Side-chain changes in a nanobody against an MmcQ/YjbR family DNA-binding protein

A loop histidine, approached by aromatic and acidic side chains of the starting nanobody (VHH), was the most distinctive residue of this site. It belonged to the target, an MmcQ/YjbR family DNA-binding protein from Pseudomonadota. All structures and outcomes here were computed, so each verdict reflects a predicted interface and not a measured affinity.

Target sequence: MITRSEIFDYAEKKFDAKPDYPFEKFPHYAVLRHSDDDRWFGLVMDVAKDKLGLDGEGTVEVIDIKCHPQKVDDLKSKPGFRPAYHMNKEHWLTVVLDGSVSKDELFALLDESYELTK

Starting nanobody: EVQLVESGGRLVRTGGSLRLSCAASGSISSINLMGWFRQAPGKEREVVALIFIADGDTWHADFVKGRFTISRDNAKNTVYLQMNSLKPEDTAVYYCAAFDFETFKYYWGQGTQVTVSS

Computed backbone of the complex, before any changes:
Amino acid sequence: MITRSEIFDYAEKKFDAKPDYPFEKFPHYAVLRHSDDDRWFGLVMDVAKDKLGLDGEGTVEVIDIKCHPQKVDDLKSKPGFRPAYHMNKEHWLTVVLDGSVSKDELFALLDESYELTK
Amino acid sequence: EVQLVESGGRLVRTGGSLRLSCAASGSISSINLMGWFRQAPGKEREVVALIFIADGDTWHADFVKGRFTISRDNAKNTVYLQMNSLKPEDTAVYYCAAFDFETFKYYWGQGTQVTVSS
Repeated sequence: MITRSEIFDYAEKKFDAKPDYPFEKFPHYAVLRHSDDDRWFGLVMDVAKDKLGLDGEGTVEVIDIKCHPQKVDDLKSKPGFRPAYHMNKEHWLTVVLDGSVSKDELFALLDESYELTK
Repeated sequence: EVQLVESGGRLVRTGGSLRLSCAASGSISSINLMGWFRQAPGKEREVVALIFIADGDTWHADFVKGRFTISRDNAKNTVYLQMNSLKPEDTAVYYCAAFDFETFKYYWGQGTQVTVSS
């Protein structure tokens, strides 16, 4: 099961991107942004399961990533994916960090998000 | 560019109610978060309430808990602040703000004065 720390390590090594926490009132929301401008390519959050239509109590870690609209439509109802939480639902997708999506698949999606936000 | 126009600020007595409105116009399709801030004379601007436009999730500062409620009407591109049980300490200029997550840009209205008399 991939963790936010592993995502942050990957983003730092591959894109020279470090997480920052711009929301004082949501201190666990972490943003991955391009180092040469302020554009976001990932938003990591802890989200109550019922906000995502998931069974069980408590929260789950997620990452929002930018995605082609047709790929959003293909994935948003599959295991480990949800319509984007907080972000535009046509162009962004929520990935649930519960083990349903492999590390390799997640990093491929993160790479695509980076390229789409350049 | 985004334009924000506040309205509804006026003089009210302690214990009274007031509803503030903020109409957004311009390039608003990418705005993810809106909210209300306030600034009393000699004090720093402070966040009062926030709302995520895409899903309607809200946050309220502890000092207004149970008294103020932020809401939205997406058809009118308008955010509201219902202010109940007003206290002299609530006297301030109230500002509407909007935030675009993708560009990391903030937009501010001109402010509307709320004065609560004893």

Residues are numbered sequentially along each chain, not by an antibody scheme. At the start, the binder's CDR2 surrounded that histidine, target His86, with Phe52, Asp55 and Asp57. Binder Trp59 lay against target Lys25 and Phe26, and framework Val47 also touched that lysine. In CDR3, Phe99, Phe101 and Phe104 gathered around target Trp40, while Glu102 formed a salt bridge with target Lys66. This was the first working design, and every change below was made to the binder.

1. Phe52Gln, in CDR2, gave a large predicted loss. The phenylalanine had rested against target Phe26 and His86, whereas the glutamine variant could not be placed reliably. A flexible amide was probably a poor substitute for a ring beside two other rings. The working design stayed as it was.

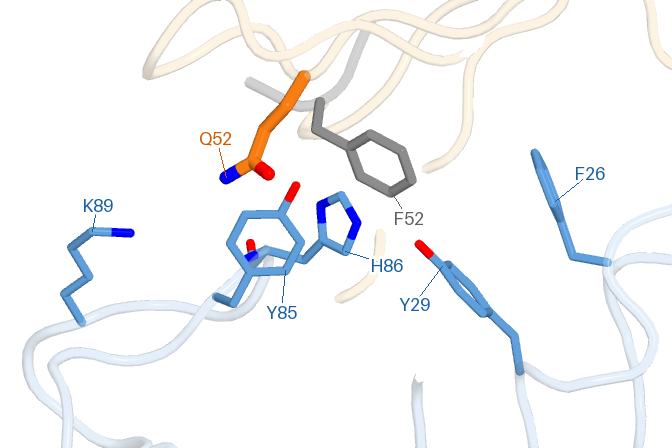
Phe52Gln is shown near target Phe26, Tyr29 and His86, with the old side chain gray, the new one orange and target residues blue. Each close-up shows one of several predicted models, with close polar atoms joined by dashes; the text counts only contacts that most of the models share.

2. With Asp57Gln in CDR2 and Phe104Trp in CDR3, the modelled interface deteriorated. Asp57 had made a salt bridge with target Lys51 and a hydrogen bond to Tyr85, and Phe104 had touched target Pro22, Arg33, Asp38 and Trp40. No dependable pose emerged, so the cost could have come from the missing charge, the larger ring or both.

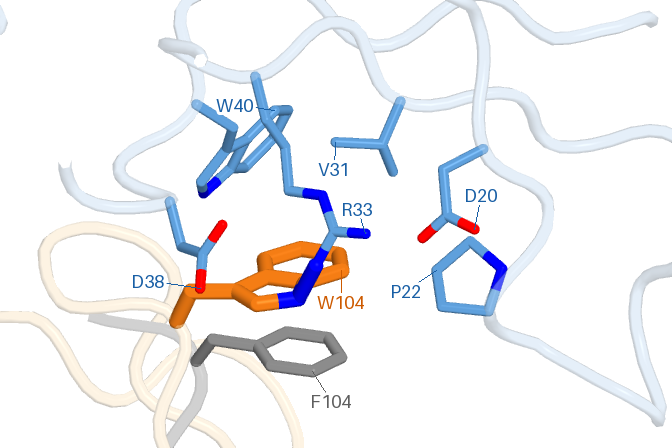
Phe104Trp is shown with target Pro22, Arg33, Asp38 and Trp40.

3. The Asp55Gln variant, altered in CDR2, was expected to be a weaker binder. The aspartate had hydrogen-bonded to both the backbone and the side chain of target His86. Glutamine's contacts were uncertain, but a longer, neutral side chain would plausibly struggle to reproduce that arrangement.

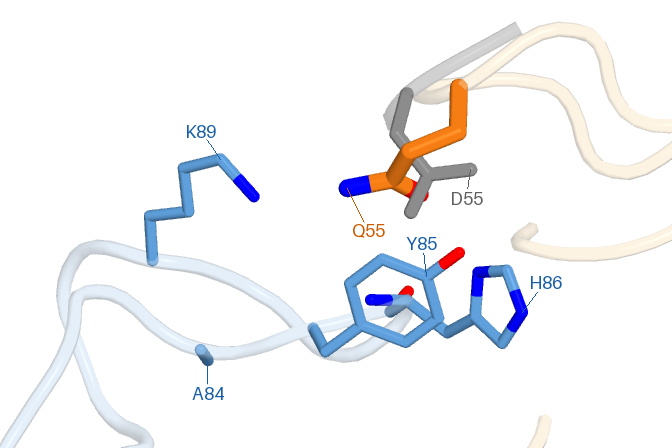
Asp55Gln appears beside target Tyr85, His86 and Lys89.

4. Phe52His made the modelled interaction much weaker. Nothing trustworthy replaced the original packing against target Phe26 and His86, since the pose became uncertain. Histidine is aromatic but smaller and more polar than phenylalanine, which suggested that a ring alone was not enough.

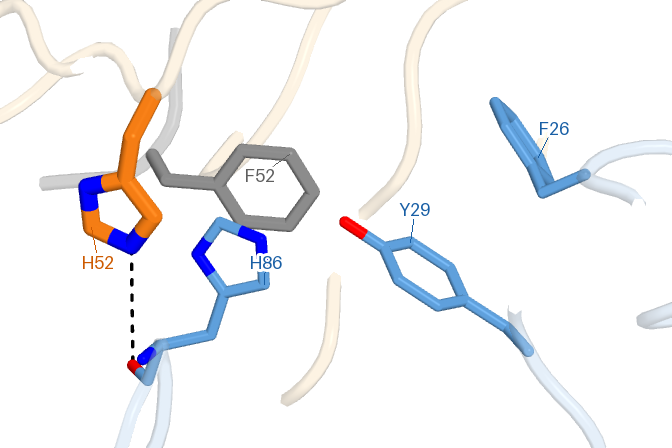
Target Phe26, Tyr29 and His86 are drawn around Phe52His.

5. Combining Phe52His with Asp57Leu also produced a large predicted loss. Leucine could supply neither the salt bridge to target Lys51 nor the hydrogen bond to Tyr85, and the complex had no reliable geometry. Because Phe52His was already very costly alone, this said little about position 57.

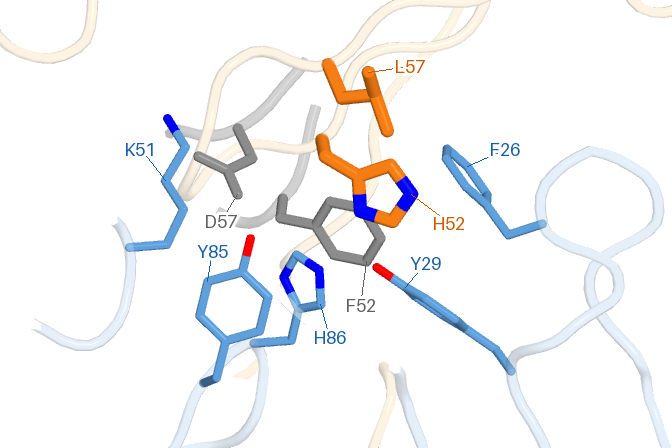
Phe52His and Asp57Leu are shown with target Phe26, Lys51, Tyr85 and His86.

6. After Asp55Ile, the modelled interface deteriorated sharply. Isoleucine's branched hydrocarbon side chain cannot form the hydrogen bonds that aspartate had made to target His86. That was a likely cause, although the pose was too uncertain to confirm it.

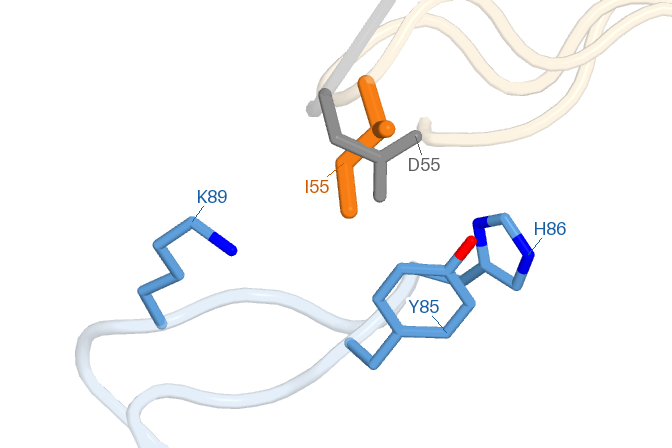
Asp55Ile is drawn next to target Tyr85, His86 and Lys89.

7. Asp55His was expected to give a much weaker binder. Again the nanobody found no convincing placement. Histidine can form hydrogen bonds, so taken with the glutamine and isoleucine results, this suggested that the target's His86 loop preferred a short carboxylate over polarity in general.

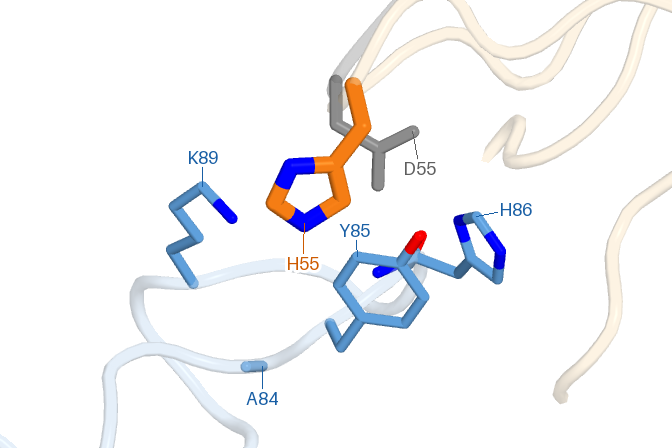
Asp55His appears with target Ala84, Tyr85, His86 and Lys89.

8. A large predicted loss followed Phe52Ser together with Phe101Leu in CDR3. Phe101 had nestled against target Phe23, Trp40 and Met87, with its backbone hydrogen-bonded to Trp40. The variant removed a ring from each of two binder loops and left the new contacts unresolved, so the cost could not be divided between them. The start remained the working design.

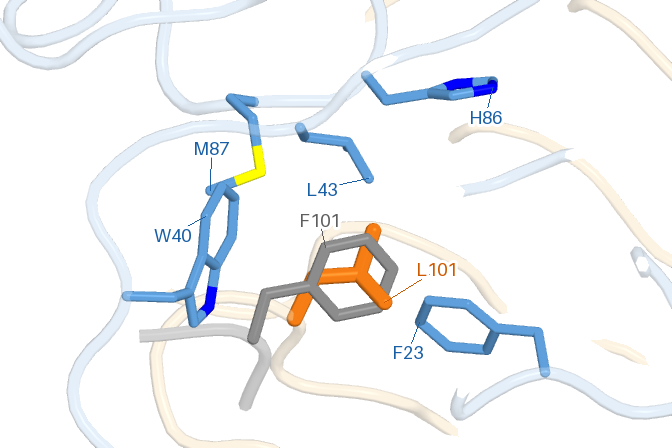
Phe101Leu is shown among target Phe23, Trp40, Leu43 and Met87.

9. Ala54Phe in CDR2 and Phe104Arg in CDR3 brought a predicted gain. Alanine had only grazed the target's histidine loop, whereas Phe54 lay against His86, Met87 and Asn88. Arg104 kept contact with target Arg33, Asp38 and Trp40 and formed a salt bridge with Asp38, though it brought a positive charge close to Arg33. Binder Asn32 in CDR1 also gained a hydrogen bond to the backbone of target His86. Either change could have driven the gain, and both entered the working design.

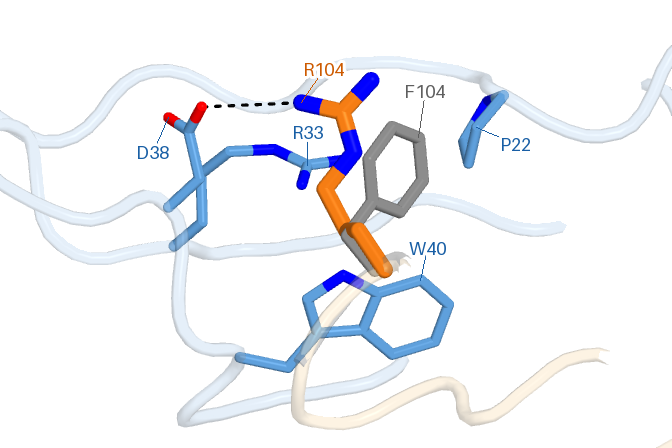
Phe104Arg is drawn with target Pro22, Arg33, Asp38 and Trp40.

10. Phe101His with Arg104Ser left the modelled interaction essentially unchanged. His101 still touched target Trp40 and Met87 but exchanged Phe23 for Trp92. Ser104 gave up the salt bridge to target Asp38 and hydrogen-bonded to Arg33 instead of crowding it with like charge. Elsewhere, binder Leu33 and Leu50 gained contacts while Asn32 lost its hydrogen bond. Gains and losses may have cancelled, and neither change was kept.

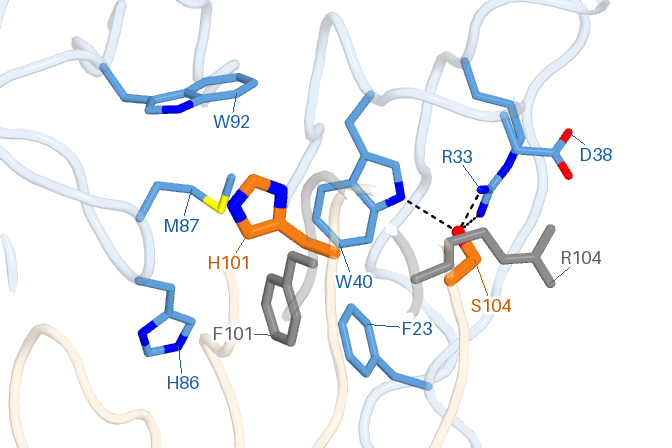
Phe101His and Arg104Ser appear with target Phe23, Arg33, Trp40, Met87 and Trp92.

11. The modelled interface deteriorated greatly with Asn32Ser and Phe54Trp. Yet Ser32 retained the hydrogen bond to the backbone of target His86, and Trp54 touched the same residues as Phe54. Binder Trp59 lost contact with target Phe26, but new contacts appeared elsewhere, including a salt bridge from binder Arg104 to target Asp20. The contacts did not explain a loss this large.

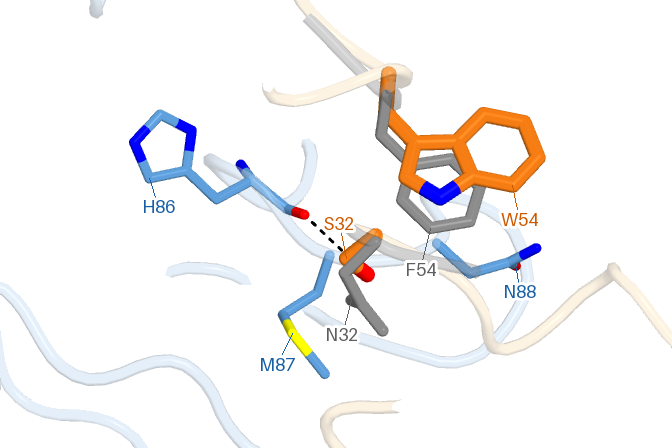
Phe54Trp and Asn32Ser are shown by target His86, Met87 and Asn88.

12. Arg104Asp alone made the modelled interaction much stronger. The aspartate formed a salt bridge with target Arg33 and a hydrogen bond to Trp40, although it now sat near the like charge of Asp38. Binder Glu102 lost its hydrogen bond to target Trp92 but gained a salt bridge with Arg39 and a backbone-to-backbone hydrogen bond with Trp40. Either charge at position 104 thus met both attraction and repulsion. The short acid probably fitted this mixed patch better and let the neighbouring part of CDR3 settle. It was carried into the working design.

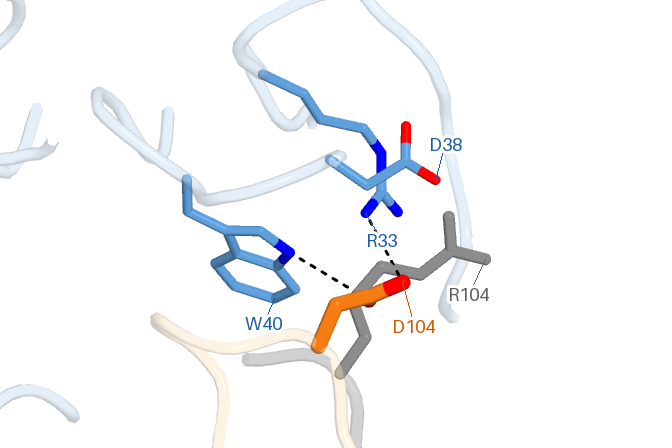
Target Arg33, Asp38 and Trp40 are drawn around Arg104Asp.

13. Leu50Trp and Phe54Gln, both in CDR2, caused a large predicted loss. Leu50 had only brushed target Phe26, and the bulkier tryptophan made no lasting contact. Gln54 still reached target His86 and Met87 but no longer Asn88. Packing also disappeared between binder Val47 and target Lys25, and between binder Glu102 and target Arg39. Crowding at position 50 or removal of the ring at 54 could have been responsible.

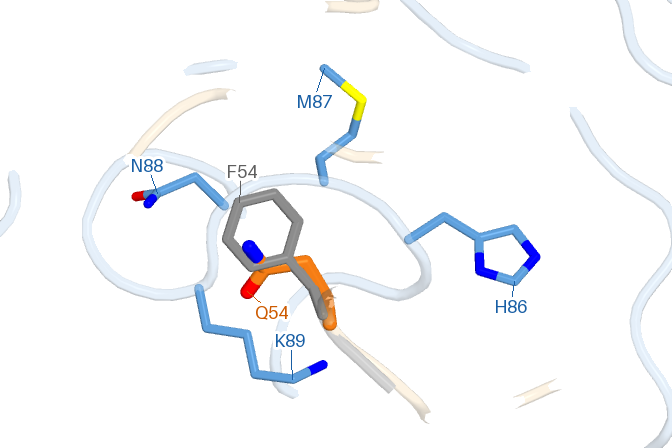
Phe54Gln is shown with target His86, Met87, Asn88 and Lys89.

14. The variant carrying Ser29Asn in CDR1 and Glu102Trp in CDR3 was expected to be a far weaker binder. Position 29 went from a marginal touch on target Asn88 to no stable contact. Trp102 kept the packing against target Arg39, Lys66 and Trp92 and added Thr117, but the salt bridges to Arg39 and Lys66 were gone. Losing an acid between basic residues seemed the likelier cause, though it was not tested alone.

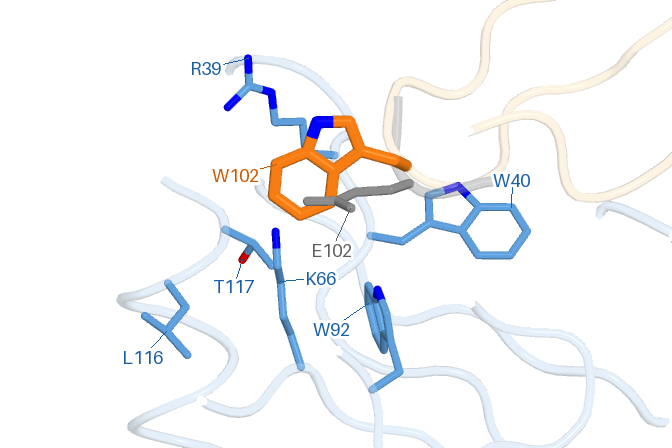
Glu102Trp appears among target Arg39, Lys66, Trp92 and Thr117.

15. With Asp100Glu and Thr103Arg in CDR3, the modelled interface improved. Neither acid at position 100 held a steady contact with the target. Thr103 had scarcely reached target Arg39, and Arg103 placed a like charge near it, which would ordinarily be unfavorable. The contacts offered no explanation for the gain. Both changes joined the working design.

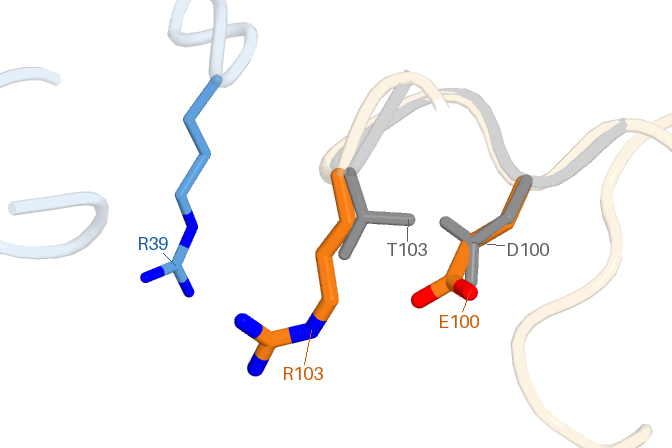
Thr103Arg and Asp100Glu are drawn with target Arg39.

16. Asp55Gly plus Phe101Met led to a large predicted loss. Glycine gave up the hydrogen bonds to target His86 and the packing against it and Tyr85. Met101 preserved most of the phenylalanine's contacts, missing only target Leu43, while binder Val47, Asp57 and Glu102 each lost some packing. The earlier single changes made position 55 the stronger suspect, without clearing the methionine.

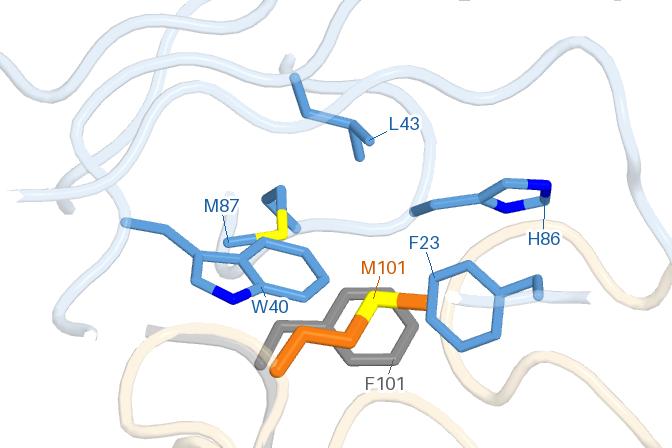
Phe101Met is shown near target Phe23, Trp40, Leu43 and Met87.

17. The modelled interaction became much weaker with Phe52Asn. Asparagine stayed against target His86 and even hydrogen-bonded to its backbone, but it no longer reached Phe26. Binder Val47, Asp55 and Asp57 also lost packing against target Lys25, Tyr85 and Lys51, respectively. An added hydrogen bond apparently could not replace a hydrophobic ring spanning two target loops.

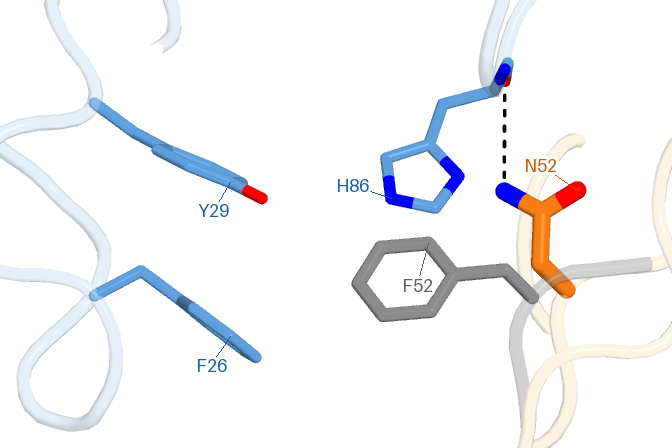
Phe52Asn appears beside target Phe26, Tyr29 and His86.

18. Ser29Glu with Phe52Tyr gave a predicted loss. Glu29 remained at the fringe of target Asn88, and Tyr52 met target Phe26 and His86 just as phenylalanine had, so the contacts showed no clear cause. The added hydroxyl or the new charge may have been unwelcome. Neither change was kept.

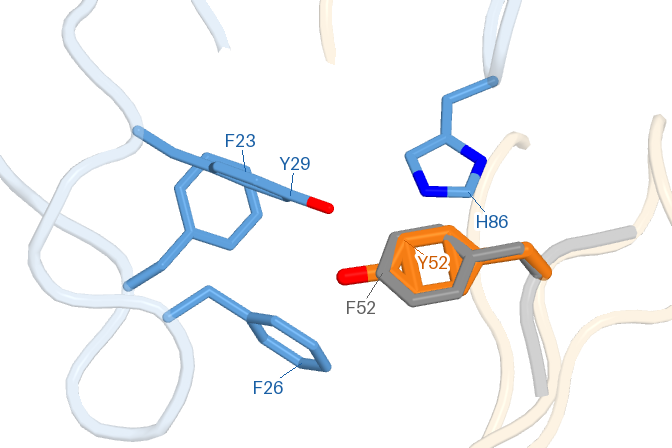
Phe52Tyr is drawn with target Phe23, Phe26, Tyr29 and His86.

The best design overall was variant 15, which differed from the start by Ala54Phe, Asp100Glu, Thr103Arg and Phe104Asp. Its interface was modelled with confidence, and it was expected to be a much stronger binder than the starting nanobody.

Final sequence: EVQLVESGGRLVRTGGSLRLSCAASGSISSINLMGWFRQAPGKEREVVALIFIFDGDTWHADFVKGRFTISRDNAKNTVYLQMNSLKPEDTAVYYCAAFEFERDKYYWGQGTQVTVSS

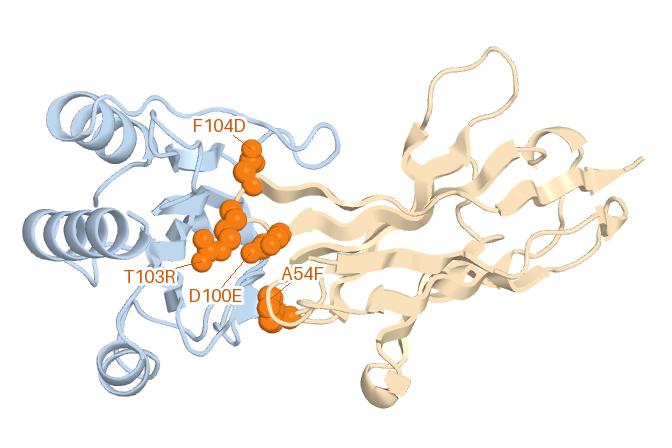
The whole final complex is shown with the target pale blue, the binder pale orange and the side chains that differ from the start as orange spheres.

Around target His86, the predictions favored a CDR2 combining hydrophobic rings with short acids. The firmest evidence was for binder Phe52, bridging target Phe26 and His86, and Asp55, hydrogen-bonded to His86, since every single change at either position brought a predicted loss. Binder Phe54 against target Met87 and Asn88, and Asp57 paired with target Lys51, were supported only by combined changes. Binder Asn32, Val47 and Trp59 completed this side of the interface.

Around target Trp40, the predictions favored acids in CDR3 facing the basic residues: most clearly Asp104 at target Arg33, and probably Glu102 between target Arg39 and Lys66. Binder Phe101 covered the hydrophobic patch of target Phe23, Trp40, Leu43 and Met87, although histidine was tolerated there in one paired change. Binder Glu100 and Arg103 helped as a pair for no evident reason.

The predictions argued against smaller polar residues at binder position 52, replacing the aspartate at 55, and choosing arginine over aspartate at 104. Extra bulk also called for caution: every variant that introduced a tryptophan, at 50, 54, 102 or 104, showed a predicted loss, though each carried a second change.